Side-chain substitutions in a minibinder for a DUF2283 protein

The target is a DUF2283 domain-containing protein from Cyanobacteriota: MKINYNSIEKTAYIELFSSEIIESEEVTSGIVYDFDAQEKIVGIELYHIEKLSIEELKSLYQVLETREEKQQLSDFLTSLIAVQAA

The starting design is a 94-residue minibinder: MVIFRMRFYLEVVDRDGNVRTREATAVLVEDDDGRKYLVFRAEGEGELRAEVEVTEEDLRRVFKEMRERLREKYLLVDDDAIDRLARSFIRAVQ

Structure prediction before any mutation:
């Protein structure tokens, strides 16, 4: 799982798989799921990540299948909170 | 032929002054002649169609035009939704 963060735009992209994206769905303001031809989520787009609610952030964990992915997300979110608190 | 489809939501002010959420879709299609079109539909509105070159510059141009045409019909409450749409399309077609 790859996470790319743009600190200027406050956007992030989580690449789960490198498959071709054929459909996207905005599930709430600022969270977009990207799908391949087999209807598998292959990417997650996050906009205005500092404005997402705790419930919206928790929803991302439900999409992740492995403990390693969930830990990587937690490490990423913790790094953002630490920067903001400084 | 549909190349890419996105569903998203727009917040608009309706005729009674209430903020409403409208479901919308944007679809990139290719016709039999190889021409590509961006087709935009919003709930309760007609279709908006524009021919595009699939480049970042041209996609940004077309979405900017779509935003301005929507502003002529509606007061958009969440103007960022069109910008997010454009970024998603550029990512998907790279």
């Amino acid at each position: 799982m790859k996470i790319n963060y743009n600190s200027i735009e406050k956007t992030a992209y989580i690449e789960l798989f490198s498959s071709e994206i054929i459909e996207s769905e905005e599930v709430t303001s600022g969270i977009v799921y990207d799908f391949d031809a087999q209807e598998k989520i292959v990417g997650i787009e996050l906009y205005h990540i500092e404005k997402l609610s705790i419930e919206e952030l928790k929803s991302l964990y439900q999409v992740l299948e492995t403990r390693e992915e969930k830990q990587q997300l937690s490490d990423f979110l913790t790094s953002l909170i630490a920067v903001q608190a400084a | 032929m549909v190349i890419f489809r996105m569903r998203f939501y727009l917040e608009v002010v309706d005729r009674d002054g209430n903020v409403r959420t409208r479901e919308a879709t944007a679809v990139l299609v290719e016709d039999d002649d190889g021409r590509k079109y961006l087709v935009f539909r919003a709930e309760g509105e007609g279709e908006l169609r524009a021919e595009v070159e699939v480049t970042e510059e041209d996609l940004r141009r077309v979405f900017k035009e779509m935003r301005e045409r929507l502003r002529e019909k509606y007061l958009l409450v969440d103007d960022d939704a069109i910008d997010r749409l454009a970024r998603s399309f550029i990512r998907a077609v790279q």

The site lies mostly on the target's strands. Binder strand 1 pairs, backbone to backbone, with the acidic target stretch from Ile22 to Glu26, while binder helix 2 meets target Tyr13, Ile21, Glu45 and Tyr47. Structures and outcomes alike are computed rather than measured, with each change judged from the predicted interface.

Each variant is made from the best design so far, called the reference, and its substitutions carry forward only if it becomes the new reference. Substituted residues always belong to the binder, and the partners they touch to the target.

1. Problem: Arg87 forms a salt bridge with target Glu9 and rests on Tyr47, while Arg91 lies against target Tyr13 and Glu45. Does R87Y+R91S give the target a stronger partner than the starting design? Solution: No, a weaker one is predicted. The variant cannot be placed reliably, but losing two positive charges near glutamates is a plausible cause.

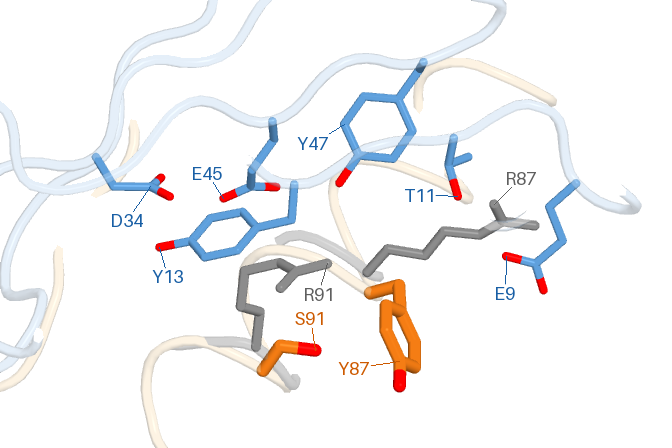
R87Y+R91S is laid onto the reference pose, with old side chains gray, new ones orange and target residues, including Glu9, Tyr13, Glu45 and Tyr47, blue. Each close-up shows one of several predicted models, with close polar atoms joined by dashes; the text follows the consensus of the predictions, so the two can differ.

2. Problem: Met6 sits against target Ser24 and Val32, and Arg91 against Tyr13 and Glu45. Is complex formation favoured or disfavoured by M6F+R91P? Solution: Disfavoured, by prediction. The new contacts are uncertain. Proline lacks the amide hydrogen that a helix uses and may distort helix 2, though the rigid ring at position 6 could also contribute.

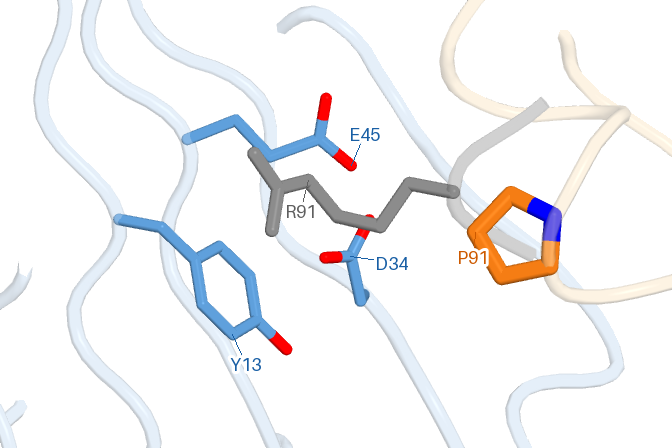
R91P is overlaid on the reference pose near target Tyr13, Asp34 and Glu45.

3. Problem: Arg5 makes backbone hydrogen bonds with target Ile22 and Ser24. Arg7 does likewise with Ser24 and Glu26, and forms a salt bridge with Glu25. What does R5L+R7K do to affinity? Solution: It lowers predicted affinity, and no dependable pose emerges. Both replacements can still pair as a strand, so the cost may lie in the charge lost at position 5 or lysine's shorter reach at 7.

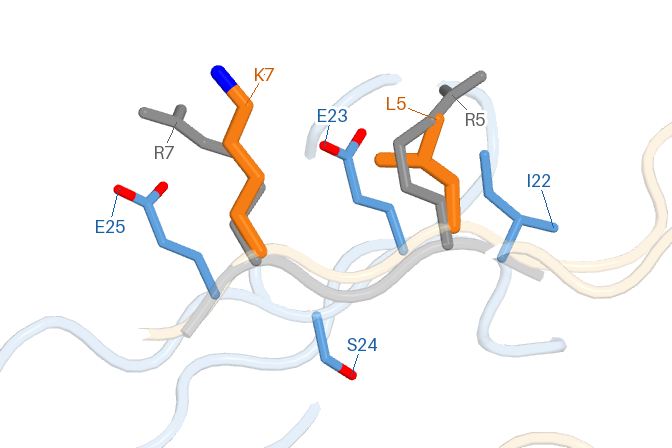
R5L+R7K is set on the reference pose beside target Ile22 through Glu25.

4. Problem: Arg7 pairs with the target strand and bridges to Glu25, while Phe8 leans on target Glu26. Would R7H+F8M be preferred over the reference? Solution: No, the reference is predicted to bind better. The variant's placement is unclear, but histidine, shorter and mostly neutral, is probably a poor substitute in the salt bridge.

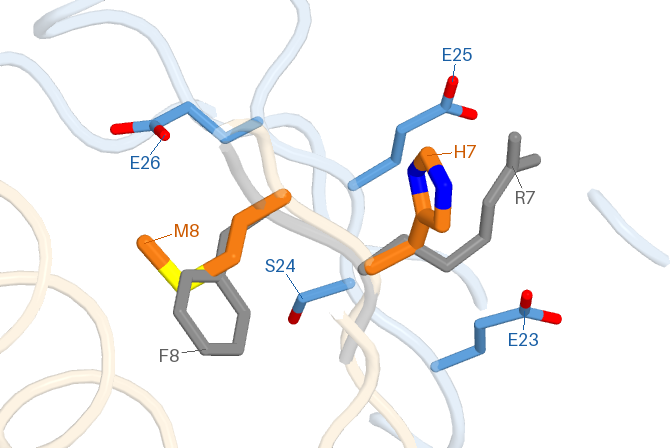
R7H+F8M is superimposed on the reference pose along target Glu23 through Glu26.

5. Problem: Phe4 lies across target Ile21 through Ser24, and Arg87 engages Glu9 and Tyr47. Could F4K+R87N boost binding? Solution: Yes, modelled binding improves, and this variant becomes the reference. Lys4 rests on target Ile22 and hydrogen-bonds to Ser24. Asn87 keeps the Tyr47 contact without the Glu9 bridge, and binder Arg91 now also reaches target Ile21. Lysine may suit this spot because its stem can pack while its tip donates a hydrogen bond, but neither substitution is tested alone.

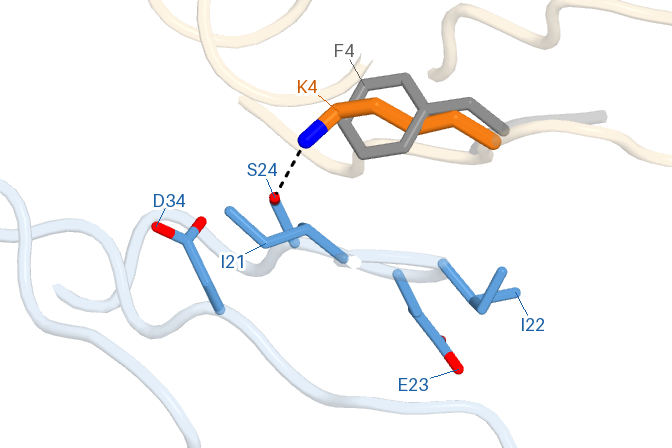
F4K is shown with target Ile21 through Ser24 and Asp34.

6. Problem: Lys4 contacts target Ile22 and Ser24, and Tyr9 has a backbone hydrogen bond to Glu26. Does K4F+Y9R make a stronger partner? Solution: No, it makes a weaker one in the prediction, with no trustworthy contacts to inspect. Phenylalanine cannot supply lysine's hydrogen bond, which may matter, although Arg9 could share the responsibility.

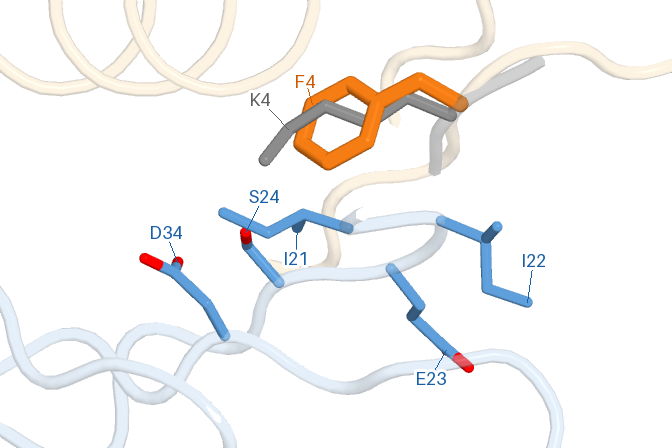
K4F appears beside target Ile21 through Ser24 and Asp34.

7. Problem: Lys4 hydrogen-bonds to target Ser24, Met6 covers Ser24 and Val32, and Asn87 touches Tyr47. Does K4F+M6R+N87F favour or disfavour the complex? Solution: It strongly disfavours the computed complex, leaving its geometry unresolved. Besides removing lysine's hydrogen bond, it may force a charge against nonpolar target Val32.

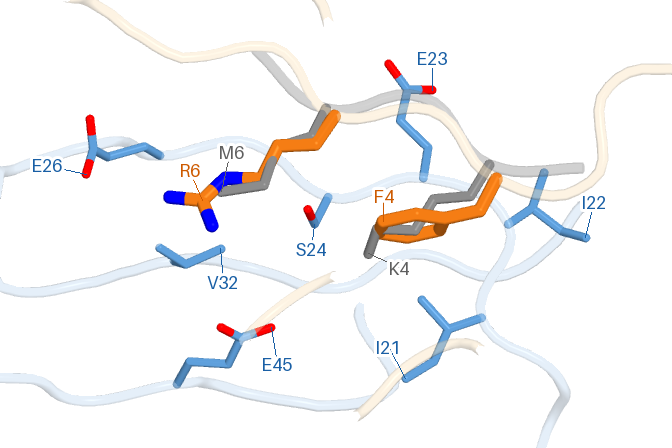
K4F+M6R is drawn with target residues including Ile22, Ser24 and Val32.

8. Problem: Arg84 forms a salt bridge with target Glu26 and lies on Tyr47, while Ser88 hydrogen-bonds to Glu45. How does R84S+S88H affect affinity? Solution: Predicted affinity falls sharply. No pose is convincing, but serine is probably too short to replace Arg84, and histidine may crowd the space that a small hydroxyl occupies in the reference.

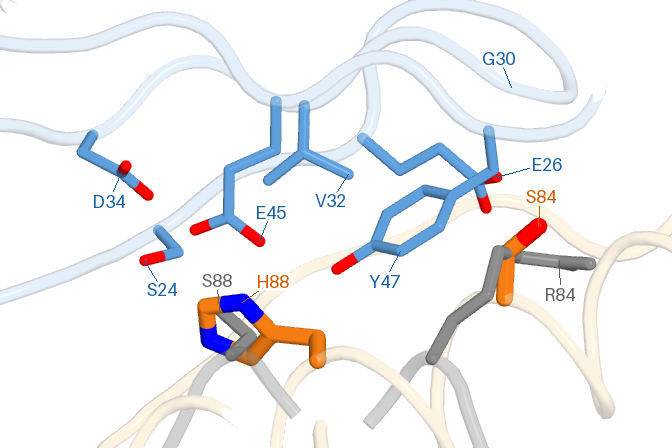
R84S+S88H is seen near target Ser24, Glu26, Glu45 and Tyr47.

9. Problem: Arg91 spans target Tyr13, Ile21 and Glu45, and Ala92 sits against Ile21. Would R91H+A92D engage the target better? Solution: No, the reference is expected to bind far better, and the variant's position is uncertain. Histidine lacks arginine's reach, and aspartate would put a charge beside an isoleucine on an already acidic surface. Either could be costly.

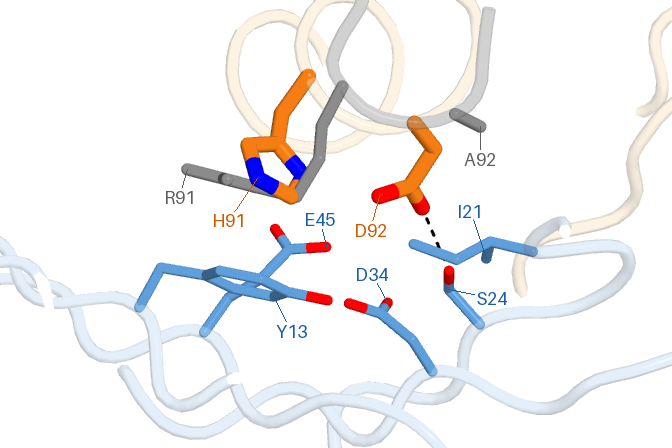
R91H+A92D is pictured with target Tyr13, Ile21 and Glu45.

10. Problem: Lys4 contacts target Ile22 and Ser24, Asp80 grazes His48, and Arg84 engages Glu26 and Tyr47. Could K4M+D80L+R84S strengthen binding? Solution: No, predicted binding is much reduced. Without a reliable complex, we can only suspect the loss of the Lys4 hydrogen bond and the Arg84 salt bridge.

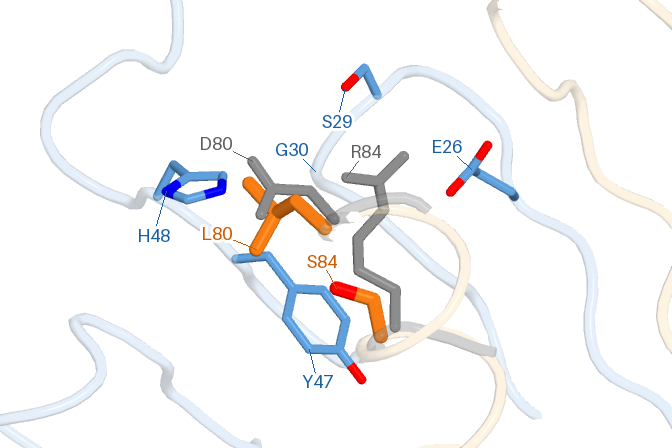
D80L+R84S is laid onto the reference pose near target Glu26, Tyr47 and His48.

11. Problem: Ile3 only brushes target Ile21 and Ile22, and Leu76, in strand 5, has no lasting target contact. Does I3L+L76E offer the target a stronger partner? Solution: Yes, a stronger one is predicted, and it becomes the reference. Leu3 just skims target Ile22, and Glu76 finds no steady partner, so the contacts do not explain the gain.

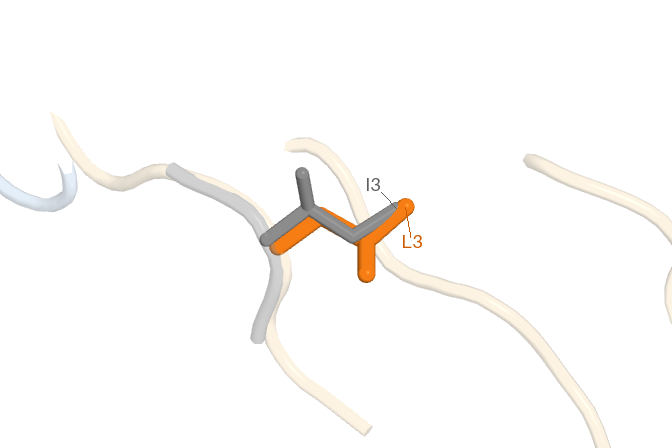
I3L is shown with no target residue close enough to draw.

12. Problem: Phe8 rests on target Glu26, Arg84 engages Glu26 and Tyr47, and Ala92 touches Ile21. Is association favoured or disfavoured by F8H+R84L+A92W? Solution: Heavily disfavoured, as computed, with no clear binding arrangement. Leucine cannot form the salt bridge, and tryptophan may be too large for alanine's place. The part played by His8 is unknown.

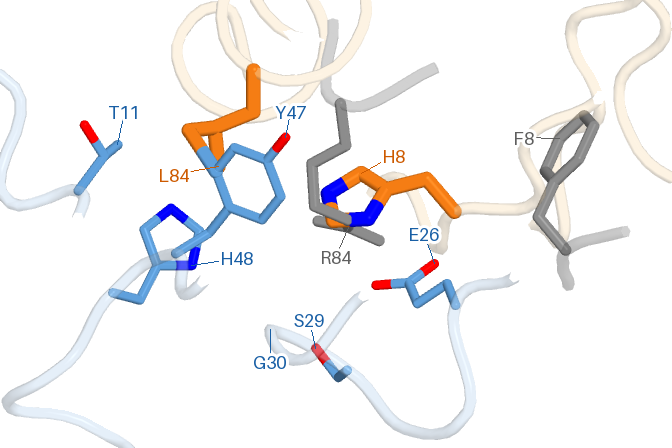
F8H+R84L appears with target residues including Glu26, Tyr47 and His48.

13. Problem: Phe8 lies against target Glu26, whereas Ala42 in strand 3 and Val54 in a loop make no steady target contact. What does F8L+A42L+V54L do to affinity? Solution: It raises predicted affinity, and all three substitutions join the reference. Leu8 still meets target Glu26, Leu42 and Leu54 stay out of the interface, and binder Tyr9 loses its backbone hydrogen bond to Glu26. These contacts offer no clear explanation, though packing within the binder may improve.

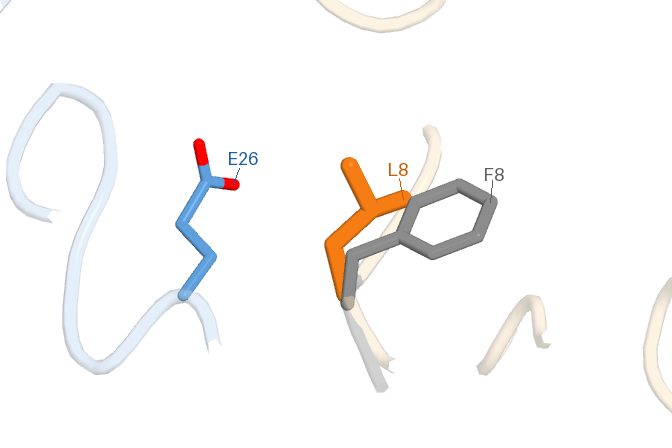
F8L is shown beside target Glu26.

14. Problem: Ser88 now hydrogen-bonds to target Ser24 and Glu45, and Arg91 lies across Tyr13, Ile21 and Glu45. Would S88I+R91Q be preferred over the reference? Solution: No, the reference is predicted to bind far better. The new contacts cannot be assigned, but isoleucine has no hydroxyl and glutamine no charge, so both probably serve target Glu45 less well.

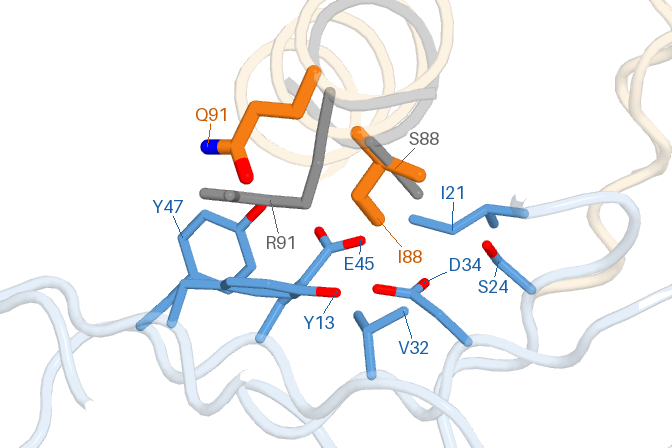
S88I+R91Q is overlaid on the reference pose near target Tyr13, Ile21, Ser24 and Glu45.

15. Problem: Lys4 touches target Ile22 and Ser24, while Arg7 pairs with the target strand and bridges to Glu25. Could K4L+R7W boost binding? Solution: No, modelled binding drops steeply, and the pose is in doubt. Trading two positive side chains for hydrophobic ones probably spoils the match to this acidic strand.

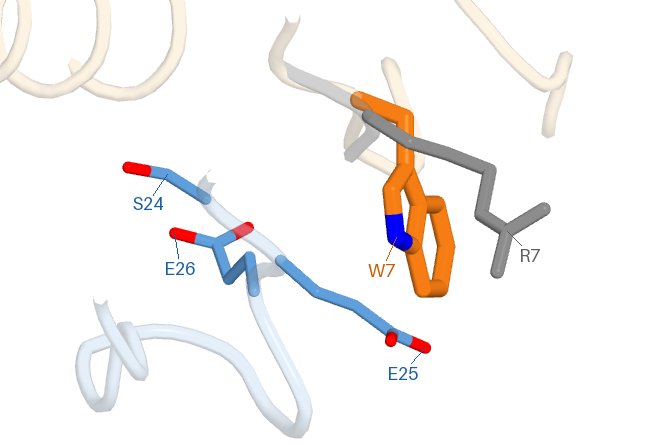
R7W is set on the reference pose beside target Ser24, Glu25 and Glu26.

16. Problem: Arg7 engages target Ser24 through Glu26, Asn87 rests on Tyr47, and Arg91 meets Tyr13, Ile21 and Glu45. Does R7P+N87L+R91D produce a stronger partner? Solution: No, a far weaker one is predicted, with no settled placement. Proline cannot donate a backbone hydrogen bond for strand pairing, and Asp91 may be repelled by target Glu45.

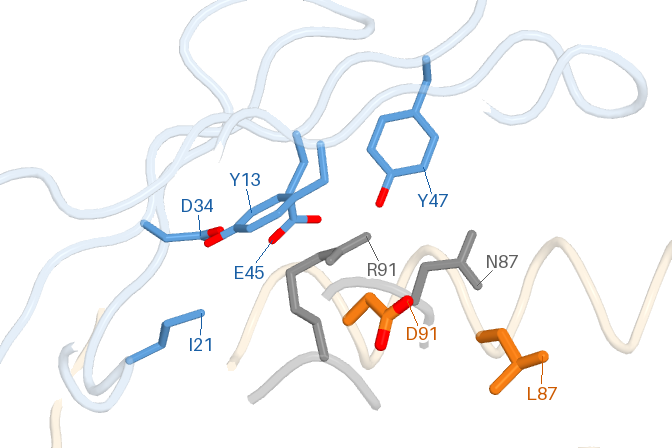
N87L+R91D is superimposed on the reference pose near target Tyr13, Ile21, Glu45 and Tyr47.

17. Problem: Arg5 pairs with the backbone of target Ile22 and Ser24 and leans on Glu23, while Leu8 touches Glu26. Does R5L+L8Y favour or disfavour complex formation? Solution: The prediction strongly disfavours it and yields no reliable geometry. As in variant 3, R5L removes a charge beside the acidic strand, a possible cause, though tyrosine's bulk or hydroxyl may add to it.

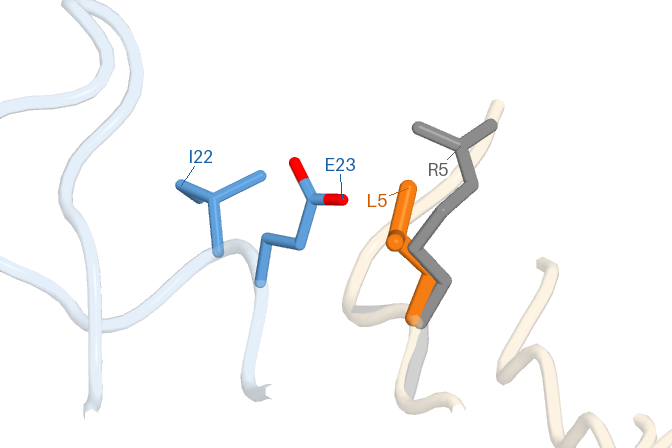
R5L is laid onto the reference pose beside target Ile22 and Glu23.

18. Problem: Leu3 lightly touches target Ile21 and Ile22, and Arg7 combines backbone pairing with a salt bridge to Glu25. How does L3W+R7L change affinity? Solution: It lowers computed affinity. Trp3 stays at the margin, while Leu7 keeps the backbone bonds to target Ser24 and Glu26 but merely rests against Glu25. Since the pairing survives, the lost salt bridge is the likeliest cause, although R7L is not tested alone.

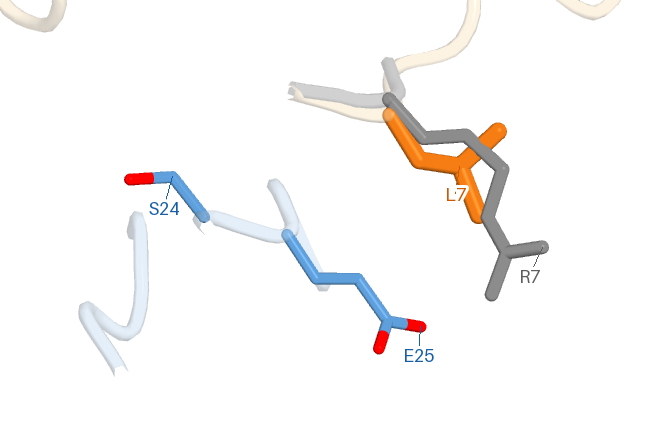
R7L is drawn next to target Ser24 and Glu25.

19. Problem: The binder's own Glu23, in strand 2, and Ile82, in helix 2, have no persistent target contact. Would E23P+I82F be preferred for engaging the target? Solution: Yes, it is predicted to bind better and becomes the reference. Neither new residue makes steady contact, but binder Arg7 gains a salt bridge with target Glu23. The effect seems indirect: removing a binder acid may free Arg7, or Phe82 may adjust internal packing.

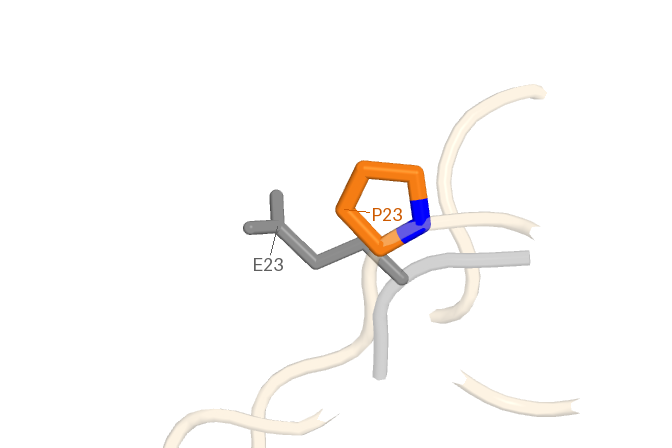
Binder substitution E23P is shown with no target residue near enough to draw.

Variant 19 is the best design overall, with a confidently modelled interface and far better predicted binding than the start. It carries I3L+F4K+F8L+E23P+A42L+V54L+L76E+I82F+R87N.

Its sequence is: MVLKRMRLYLEVVDRDGNVRTRPATAVLVEDDDGRKYLVFRLEGEGELRAEVELTEEDLRRVFKEMRERLREKYLEVDDDAFDRLANSFIRAVQ

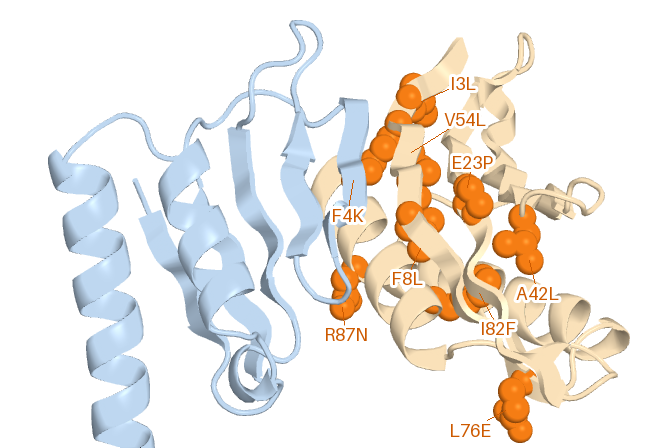
The whole final complex shows the target in pale blue, the binder in pale orange and the side chains that differ from the start as orange spheres.

What, then, does this target want? The predictions favour a binder strand whose positions 5 and 7 pair with the backbone of target Ile22, Ser24 and Glu26, and whose side chains complement the acidic surface. In the final model, binder Lys4 hydrogen-bonds to target Ser24, Arg5 bridges to target Glu23, and Arg7 bridges to target Glu23 and Glu25. Medium-sized nonpolar side chains complete the strand, with Met6 on target Val32 and Leu8 on target Glu26.

On helix 2, the predictions favour long, positive side chains at 84, for target Glu26 and Tyr47, and at 91, for target Tyr13, Ile21 and Glu45. They also favour a small hydroxyl at 88 and a small nonpolar residue at 92, while asparagine suffices at 87. Substitutions outside the interface deserve attention too, since they feature in most of the predicted gains.

Every variant combines substitutions, so these preferences remain inferences. With that caution, the predictions argue against removing the positive charges at binder positions 4, 5, 7, 84 and 91, adding bulk at 88 or 92, placing a charge at 6 or 92, and putting proline into the pairing strand or the contact helix.